Changing an antibody's interface with acylphosphatase

The starting design is an antibody Fv, a pair of heavy and light variable domains, modelled against acylphosphatase from Secundilactobacillus. All structures and binding effects here are computed estimates, and it would take experiments to confirm them.

Target sequence: MSAYQLTVYGRVQGVGFRWSTLRLATEMKMAGTVKNLLDGSVQIVIEGPEEKIAVFIEKLEHNLTPFAKVSSIDKQPIPNQNLTDFQIID

Starting design: VH: QVHLEESGGGLVKPGGSLRLSCVASGFTFSSDPMSWIRQAPGKGLEWLSYINEDGSFTSNADSMKGRFTISRDNARSSLYLQVHSLRVEDTAVYYCARVGFDEDENFNAFLHWGQGTLVTVSS VL: QSALTQPPSASGTPGQRVTISCSGSSSNVGVEDVHWYQQLPGTAPKLLIYSDSRRPSGVPDRFSGSRSGTSASLAISGLRSEDEADYYCAAFDVSSEGWVFGTGTKVTVL

A model of the two together, with the target as the first chain:
Amino acid sequence: MSAYQLTVYGRVQGVGFRWSTLRLATEMKMAGTVKNLLDGSVQIVIEGPEEKIAVFIEKLEHNLTPFAKVSSIDKQPIPNQNLTDFQIID
Amino acid sequence: QVHLEESGGGLVKPGGSLRLSCVASGFTFSSDPMSWIRQAPGKGLEWLSYINEDGSFTSNADSMKGRFTISRDNARSSLYLQVHSLRVEDTAVYYCARVGFDEDENFNAFLHWGQGTLVTVSS
Amino acid sequence: QSALTQPPSASGTPGQRVTISCSGSSSNVGVEDVHWYQQLPGTAPKLLIYSDSRRPSGVPDRFSGSRSGTSASLAISGLRSEDEADYYCAAFDVSSEGWVFGTGTKVTVL
Repeated sequence: MSAYQLTVYGRVQGVGFRWSTLRLATEMKMAGTVKNLLDGSVQIVIEGPEEKIAVFIEKLEHNLTPFAKVSSIDKQPIPNQNLTDFQIID
Repeated sequence: QVHLEESGGGLVKPGGSLRLSCVASGFTFSSDPMSWIRQAPGKGLEWLSYINEDGSFTSNADSMKGRFTISRDNARSSLYLQVHSLRVEDTAVYYCARVGFDEDENFNAFLHWGQGTLVTVSS
Repeated sequence: QSALTQPPSASGTPGQRVTISCSGSSSNVGVEDVHWYQQLPGTAPKLLIYSDSRRPSGVPDRFSGSRSGTSASLAISGLRSEDEADYYCAAFDVSSEGWVFGTGTKVTVL
């Protein structure tokens, strides 16, 4: 079990990206959070097995929603948060 | 300075068709999504359609499905809306709008608007 | 898919504060940023507030916005005659995958 903070850059705010992220994480049965940052990026906390996290990141990068366009993702390891579901937060 | 200029409006009978155009200048047209929005006389704003930068993705409001087709020609810095089977309730000013996206500004709104072209559907 | 709900009108005297509500749903205002547009008589709309509370260059700081839950609010402090216009909120709706506008509010300066 690993946890990461992802910072997603690109056209990712105002285009249903957080909703699409919630849908993806729920479908993959992964816990975490997603929120908009003031610089226009989206911050995601994701917990799970390393293999599932890698698949999650790949799906974020490729056509999660056709309104969004991901330019890059910064990935930072963090301590496990022991989250039980995935939520959009403020 | 950004400028958007719509054209192609006019008087048309019910059942008719028009092709609306929008010529853009003052920004890199091919870098931004575009949208059409309309406003019936004395009424509010209604989003109609969206097209991404290279035209590979489009989306229409449910009420317009099958009657309106958005397209773009990036070589001519031009946006189009083909409207078919026009009805009296389609009478409106039609605006083209730049969908604003700026990594430093972090917003996705209708950043710039043209002045509109009037479509009147009447017998 | 329904328009966001706004009061049809609001009014004040010069110098007063006027607020305009914008009521949406969990599929739009509840999960996406709200933007506001000003439409002066006989003109095209102009972006006034974006991302709930941010002002484009050239918009005076007497215009402010906020969002909470499924509602948003625009405030005009220090009301001036040039503020007489129609005001529209807007948000992306994730269920319909498109934008929805508010019903619009005509602000009158008495």

Residues are numbered sequentially along each chain, not by an antibody numbering scheme. The binder sits across two target loops and the start of a helix. Heavy Tyr50, Phe57 and Ser59 and light Phe92 and Trp99 gather around target Phe67 in one loop. In the other, target Arg11 forms a salt bridge with heavy Glu53 and lies against heavy Phe101, while heavy Asn108 and light Glu32 and Phe92 cover the stretch from Gln13 to Gly16. On the helix, target Arg18 pairs with light Glu32, and target Trp19 meets light Val94.

What happens when heavy N106Y and light D33A are made together? Predicted binding is essentially unchanged, and neither change is kept. Heavy Asn106, in CDR-H3, rests against target Gly40, whereas the tyrosine only grazes Arg11 and Gln13. Light Asp33, in CDR-L1, has faint contact with target Gln13, Arg18 and Asn36, and the alanine has no lasting contact. Both positions seem peripheral, though opposing effects could cancel in a paired trial.

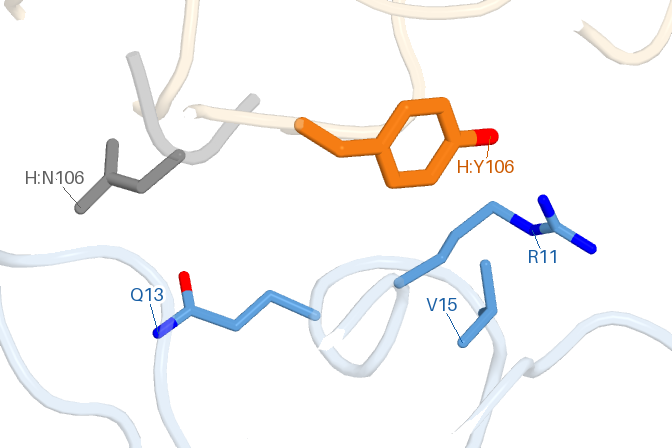
Heavy N106Y near target Arg11, Gln13 and Val15, with the old binder laid onto the new pose, the old side chain gray, the new one orange and target residues blue. Each close-up shows one of several predicted models, with close polar atoms joined by dashes; the text counts only contacts that most of the models share.

How does heavy Y50D fare? It is predicted to be severely damaging, so the starting design stays. Tyr50, in CDR-H2, lies against target Phe67, and with aspartate there the complex cannot be placed reliably. A likely reason is that a broad aromatic surface has given way to a small charged group, which prefers water to a neighboring phenyl ring.

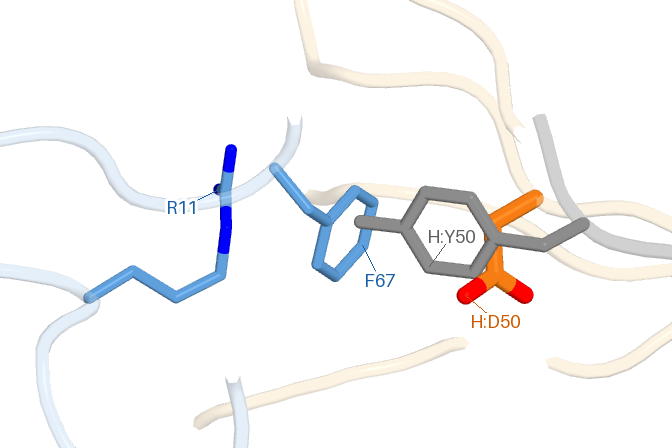
Heavy Y50D with target Arg11 and Phe67.

What does light F92S do? The variant is predicted to bind far more weakly and is set aside. Phe92, in CDR-L3, spans both target loops, touching Gly14, Val15, Gly16 and Phe67. The serine variant has no dependable pose, so its contacts cannot be read, but a small polar side chain would be expected to leave this nonpolar space poorly filled.

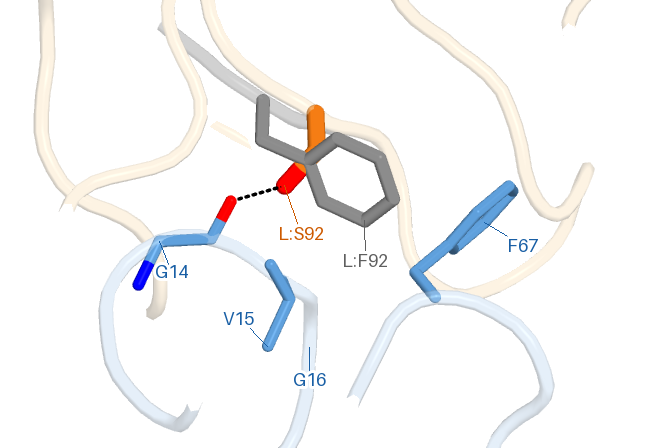
Light F92S with target Gly14, Val15, Gly16 and Phe67.

What is the effect of heavy Y50R? It comes out behind the starting design in the prediction, though less heavily than aspartate does. The tyrosine's contact with target Phe67 again gives way to an uncertain pose. Arginine is long and can stack on aromatic rings, but its charge and flexibility may make it a poor substitute for a rigid ring here.

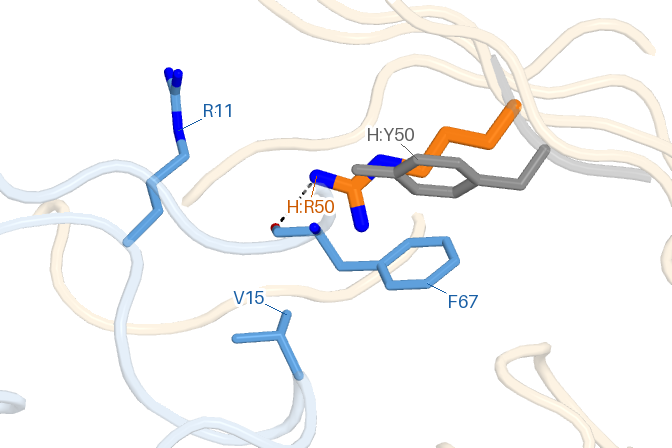
Heavy Y50R with target Arg11, Val15 and Phe67.

How does the design respond to heavy Y50E? Predicted binding is reduced, and Tyr50 stays. Glutamate still reaches target Phe67 as tyrosine does, but light Trp99 loses its own contact with that ring. Position 50 may therefore help organize the cluster around Phe67, and charge of either sign appears to suit it poorly.

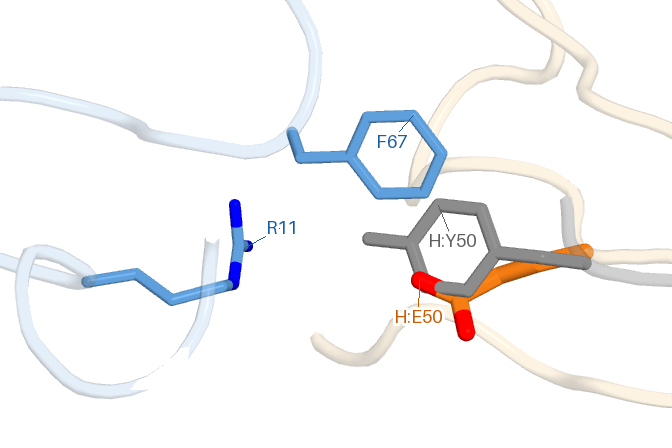
Heavy Y50E with target Arg11 and Phe67.

What follows from heavy P33W? The change is predicted to be strongly deleterious and is dropped. Pro33, in CDR-H1, only brushes target Arg11, yet the tryptophan variant yields no trustworthy pose. A faint contact need not mean spare room, and the large indole probably crowds the target or the neighboring binder loops.

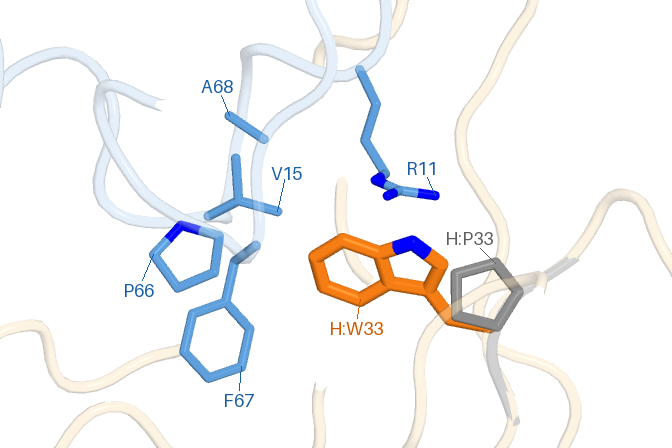
Heavy P33W laid onto the earlier design's pose, with target Arg11, Val15, Pro66, Phe67 and Ala68.

What does heavy P33A do at the same position? It is predicted to be neutral, so proline is retained. Alanine skims target Arg11 just as proline does. Elsewhere, heavy Tyr50 gains a hydrogen bond to the backbone of target Phe67, and heavy Phe107 settles against target Gln13 and Gly40, without a net predicted benefit. Small size seems to matter more here than the proline ring itself.

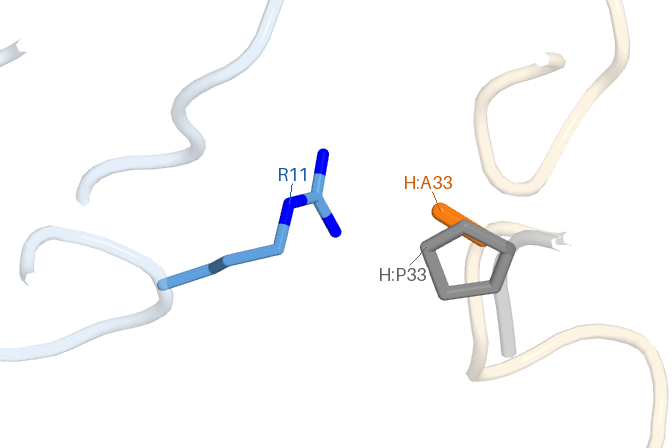
Heavy P33A with target Arg11.

How does light F92R compare with the starting design? It falls far behind in the prediction and is discarded. In place of phenylalanine's contacts with target Gly14 through Gly16 and Phe67, there is no well-defined pose. Arginine offers the bulk that serine lacks, so the two results together suggest that this space needs nonpolar character as well as size.

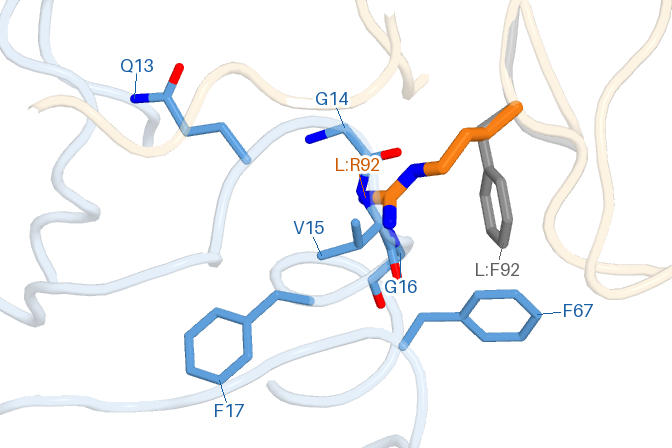
Light F92R laid onto the earlier design's pose, with target Gln13 through Phe17 and Phe67.

What comes of pairing heavy F57N with heavy N108Q? Predicted binding is improved, and this becomes the best design so far. In CDR-H2, Phe57 lies against target Pro66 and Phe67, while Asn57 touches Pro66 and Asn63 and hydrogen-bonds to the latter. In CDR-H3, Asn108 hydrogen-bonds to the backbone of target Gln13 and touches Gly14 and Val15, while the longer Gln108 rests against Arg11 and Val15.

The effects spread further. Heavy Ser59 gains contact with target Pro66, and light Glu97 forms a salt bridge with target Arg23. Meanwhile light Arg54 loses a hydrogen bond to the backbone of target Leu38, and light Phe92 parts from target Gly14. The new polar pairings may outweigh the losses, but neither change is tested alone, so the credit belongs to the pair.

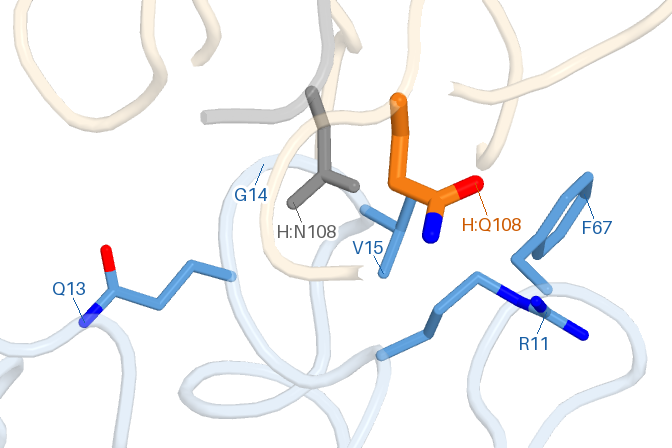
Heavy N108Q with target Arg11, Gln13, Gly14, Val15 and Phe67.

What happens with light F92L in this design? The variant is predicted to bind more tightly, and the leucine is carried forward. Phe92 at this stage touches target Val15, Gly16 and Phe67, and leucine keeps Val15 and Phe67. Heavy Asn106 also loses touch with target Gly40. These contacts alone do not explain the gain. Leucine preserves the nonpolar bulk that serine and arginine fail to supply, and its branched shape may fit better between the loops.

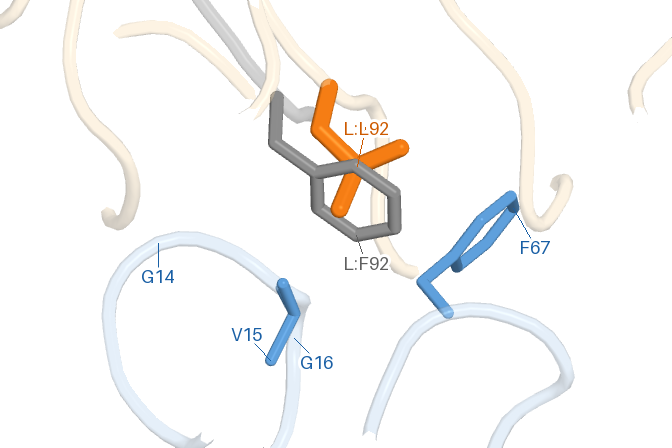
Light F92L with target Gly14, Val15, Gly16 and Phe67.

How does light V31F fare? It is predicted to be highly advantageous and joins the best design so far. Val31, in CDR-L1, hydrogen-bonds to target Arg18 through its backbone. Phenylalanine instead lays its side chain against Arg18 and Trp19 on the helix and Ile88 on a strand, and neighboring light Glu32 gains a hydrogen bond to the backbone of target Val15. The ring plausibly covers a patch that valine is too short to reach, formed by an indole, an aliphatic side chain and the long stem of an arginine.

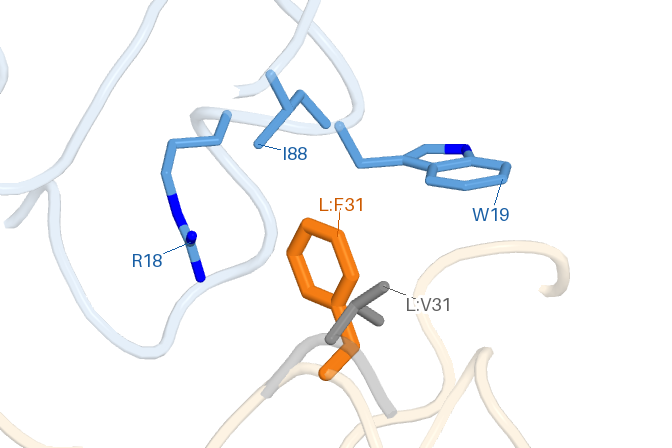
Light V31F with target Arg18, Trp19 and Ile88.

What do heavy E105Y and heavy F107Y do together? The pair is predicted to be tolerated, with no clear gain, and is not adopted. Both positions lie in CDR-H3. Glu105 grazes target Gly10 and Arg11, and its replacement makes no stable contact. Phe107 has no regular partner on the target, and Tyr107 only brushes Gln13. Neither tyrosine seems to find a surface to settle on.

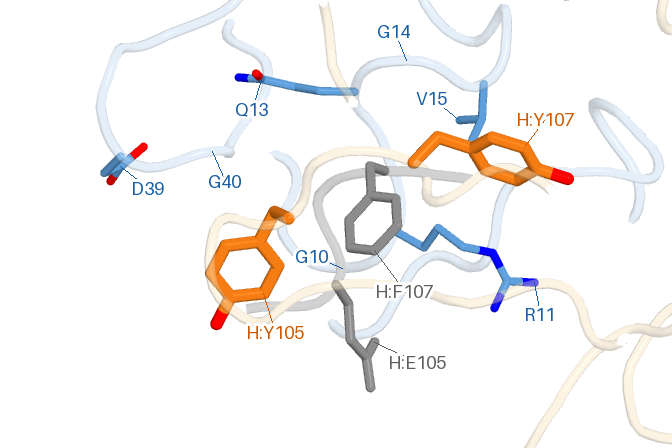
Heavy E105Y and F107Y with target Gly10, Arg11, Gln13, Gly14, Val15, Asp39 and Gly40.

What is the result of combining heavy P33W with heavy F101E? Predicted binding is sharply reduced, and both changes are dropped. The pose shifts, with Trp33 against target Pro66 instead of near Arg11, and heavy Ser59 losing its contact with Pro66. Phe101, in CDR-H3, lies against target Arg11, but glutamate scarcely reaches it despite the opposite charge. P33W alone is predicted to be very damaging in the starting design, so it could account for this result, leaving the effect of F101E uncertain.

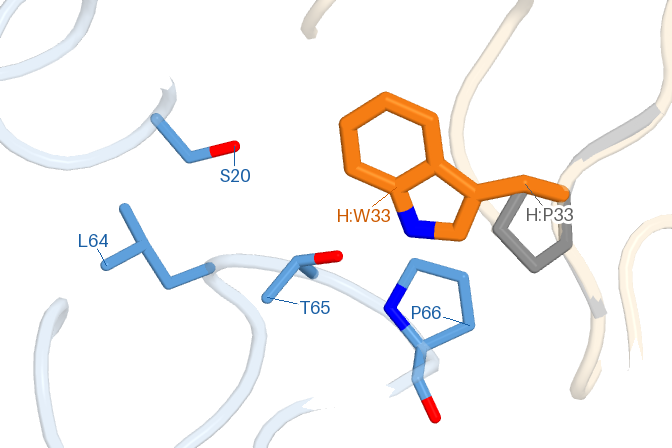
Heavy P33W with target Ser20, Leu64, Thr65 and Pro66, the old binder laid onto the new pose.

How does heavy E105Y behave alone? Predicted binding stays about level with the best design so far, which keeps its glutamate. The slight contact with target Gly10 and Arg11 disappears, and tyrosine forms nothing lasting in its place. The negative charge here appears to contribute little, even near an arginine.

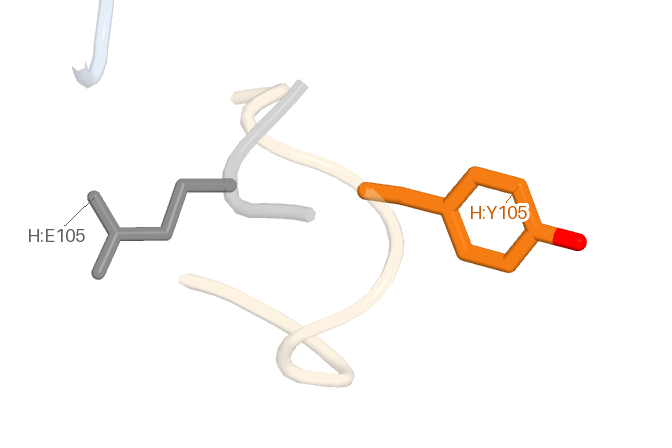
Heavy E105Y, with the old binder laid onto the new pose and no target residue close enough to draw.

How does heavy F107Y behave alone? It is predicted to be neutral and is not kept. Neither ring holds a contact with the target, so the added hydroxyl has no evident partner there. Heavy Asn106 gains a hydrogen bond to the backbone of target Gly40, with no clear effect on the prediction.

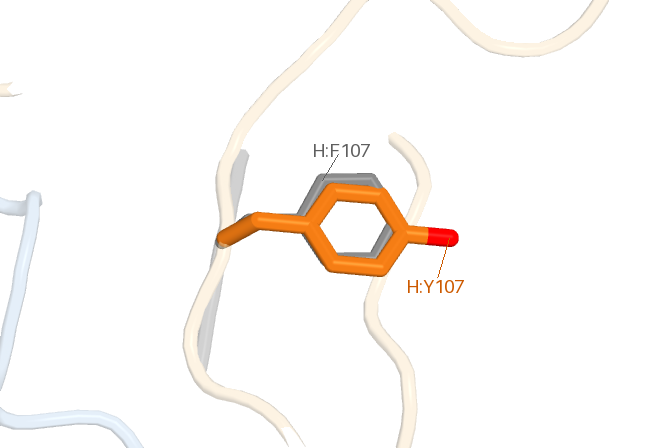
Heavy F107Y, with no target residue close enough to draw.

The best design overall carries heavy F57N and N108Q with light F92L and V31F. It comes out far ahead of the start in the prediction, and its interface is modelled with confidence. In that model, heavy Gln108 hydrogen-bonds to the backbone of target Phe67, while heavy Asn57 rests on Pro66 without the earlier bond to Asn63.

Final design: VH: QVHLEESGGGLVKPGGSLRLSCVASGFTFSSDPMSWIRQAPGKGLEWLSYINEDGSNTSNADSMKGRFTISRDNARSSLYLQVHSLRVEDTAVYYCARVGFDEDENFQAFLHWGQGTLVTVSS VL: QSALTQPPSASGTPGQRVTISCSGSSSNVGFEDVHWYQQLPGTAPKLLIYSDSRRPSGVPDRFSGSRSGTSASLAISGLRSEDEADYYCAALDVSSEGWVFGTGTKVTVL

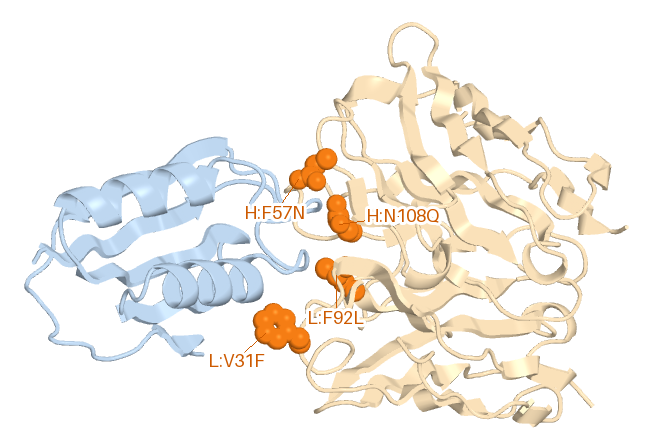
The whole final complex, with the target pale blue, the binder pale orange and side chains that differ from the start as orange spheres.

What does this target want from a binder? The predictions favor a largely nonpolar enclosure for target Phe67 and Val15, with tyrosine at heavy 50 and a sizeable hydrophobic residue at light 92, where leucine does best among those tried. They also favor an aromatic ring at light 31 against target Arg18, Trp19 and Ile88, and the amide pair of heavy Asn57 and Gln108. Heavy Glu53 and light Glu32 and Glu97 pair with target Arg11, Arg18 and Arg23, respectively, and light Trp99 adjoins Phe67, though no trial changes these residues.

The predictions disfavor charge at heavy 50, serine or arginine at light 92, and tryptophan at heavy 33, where a small residue seems to fit. Tyrosines at heavy 105 to 107, on the fringe of the interface, bring no predicted gain.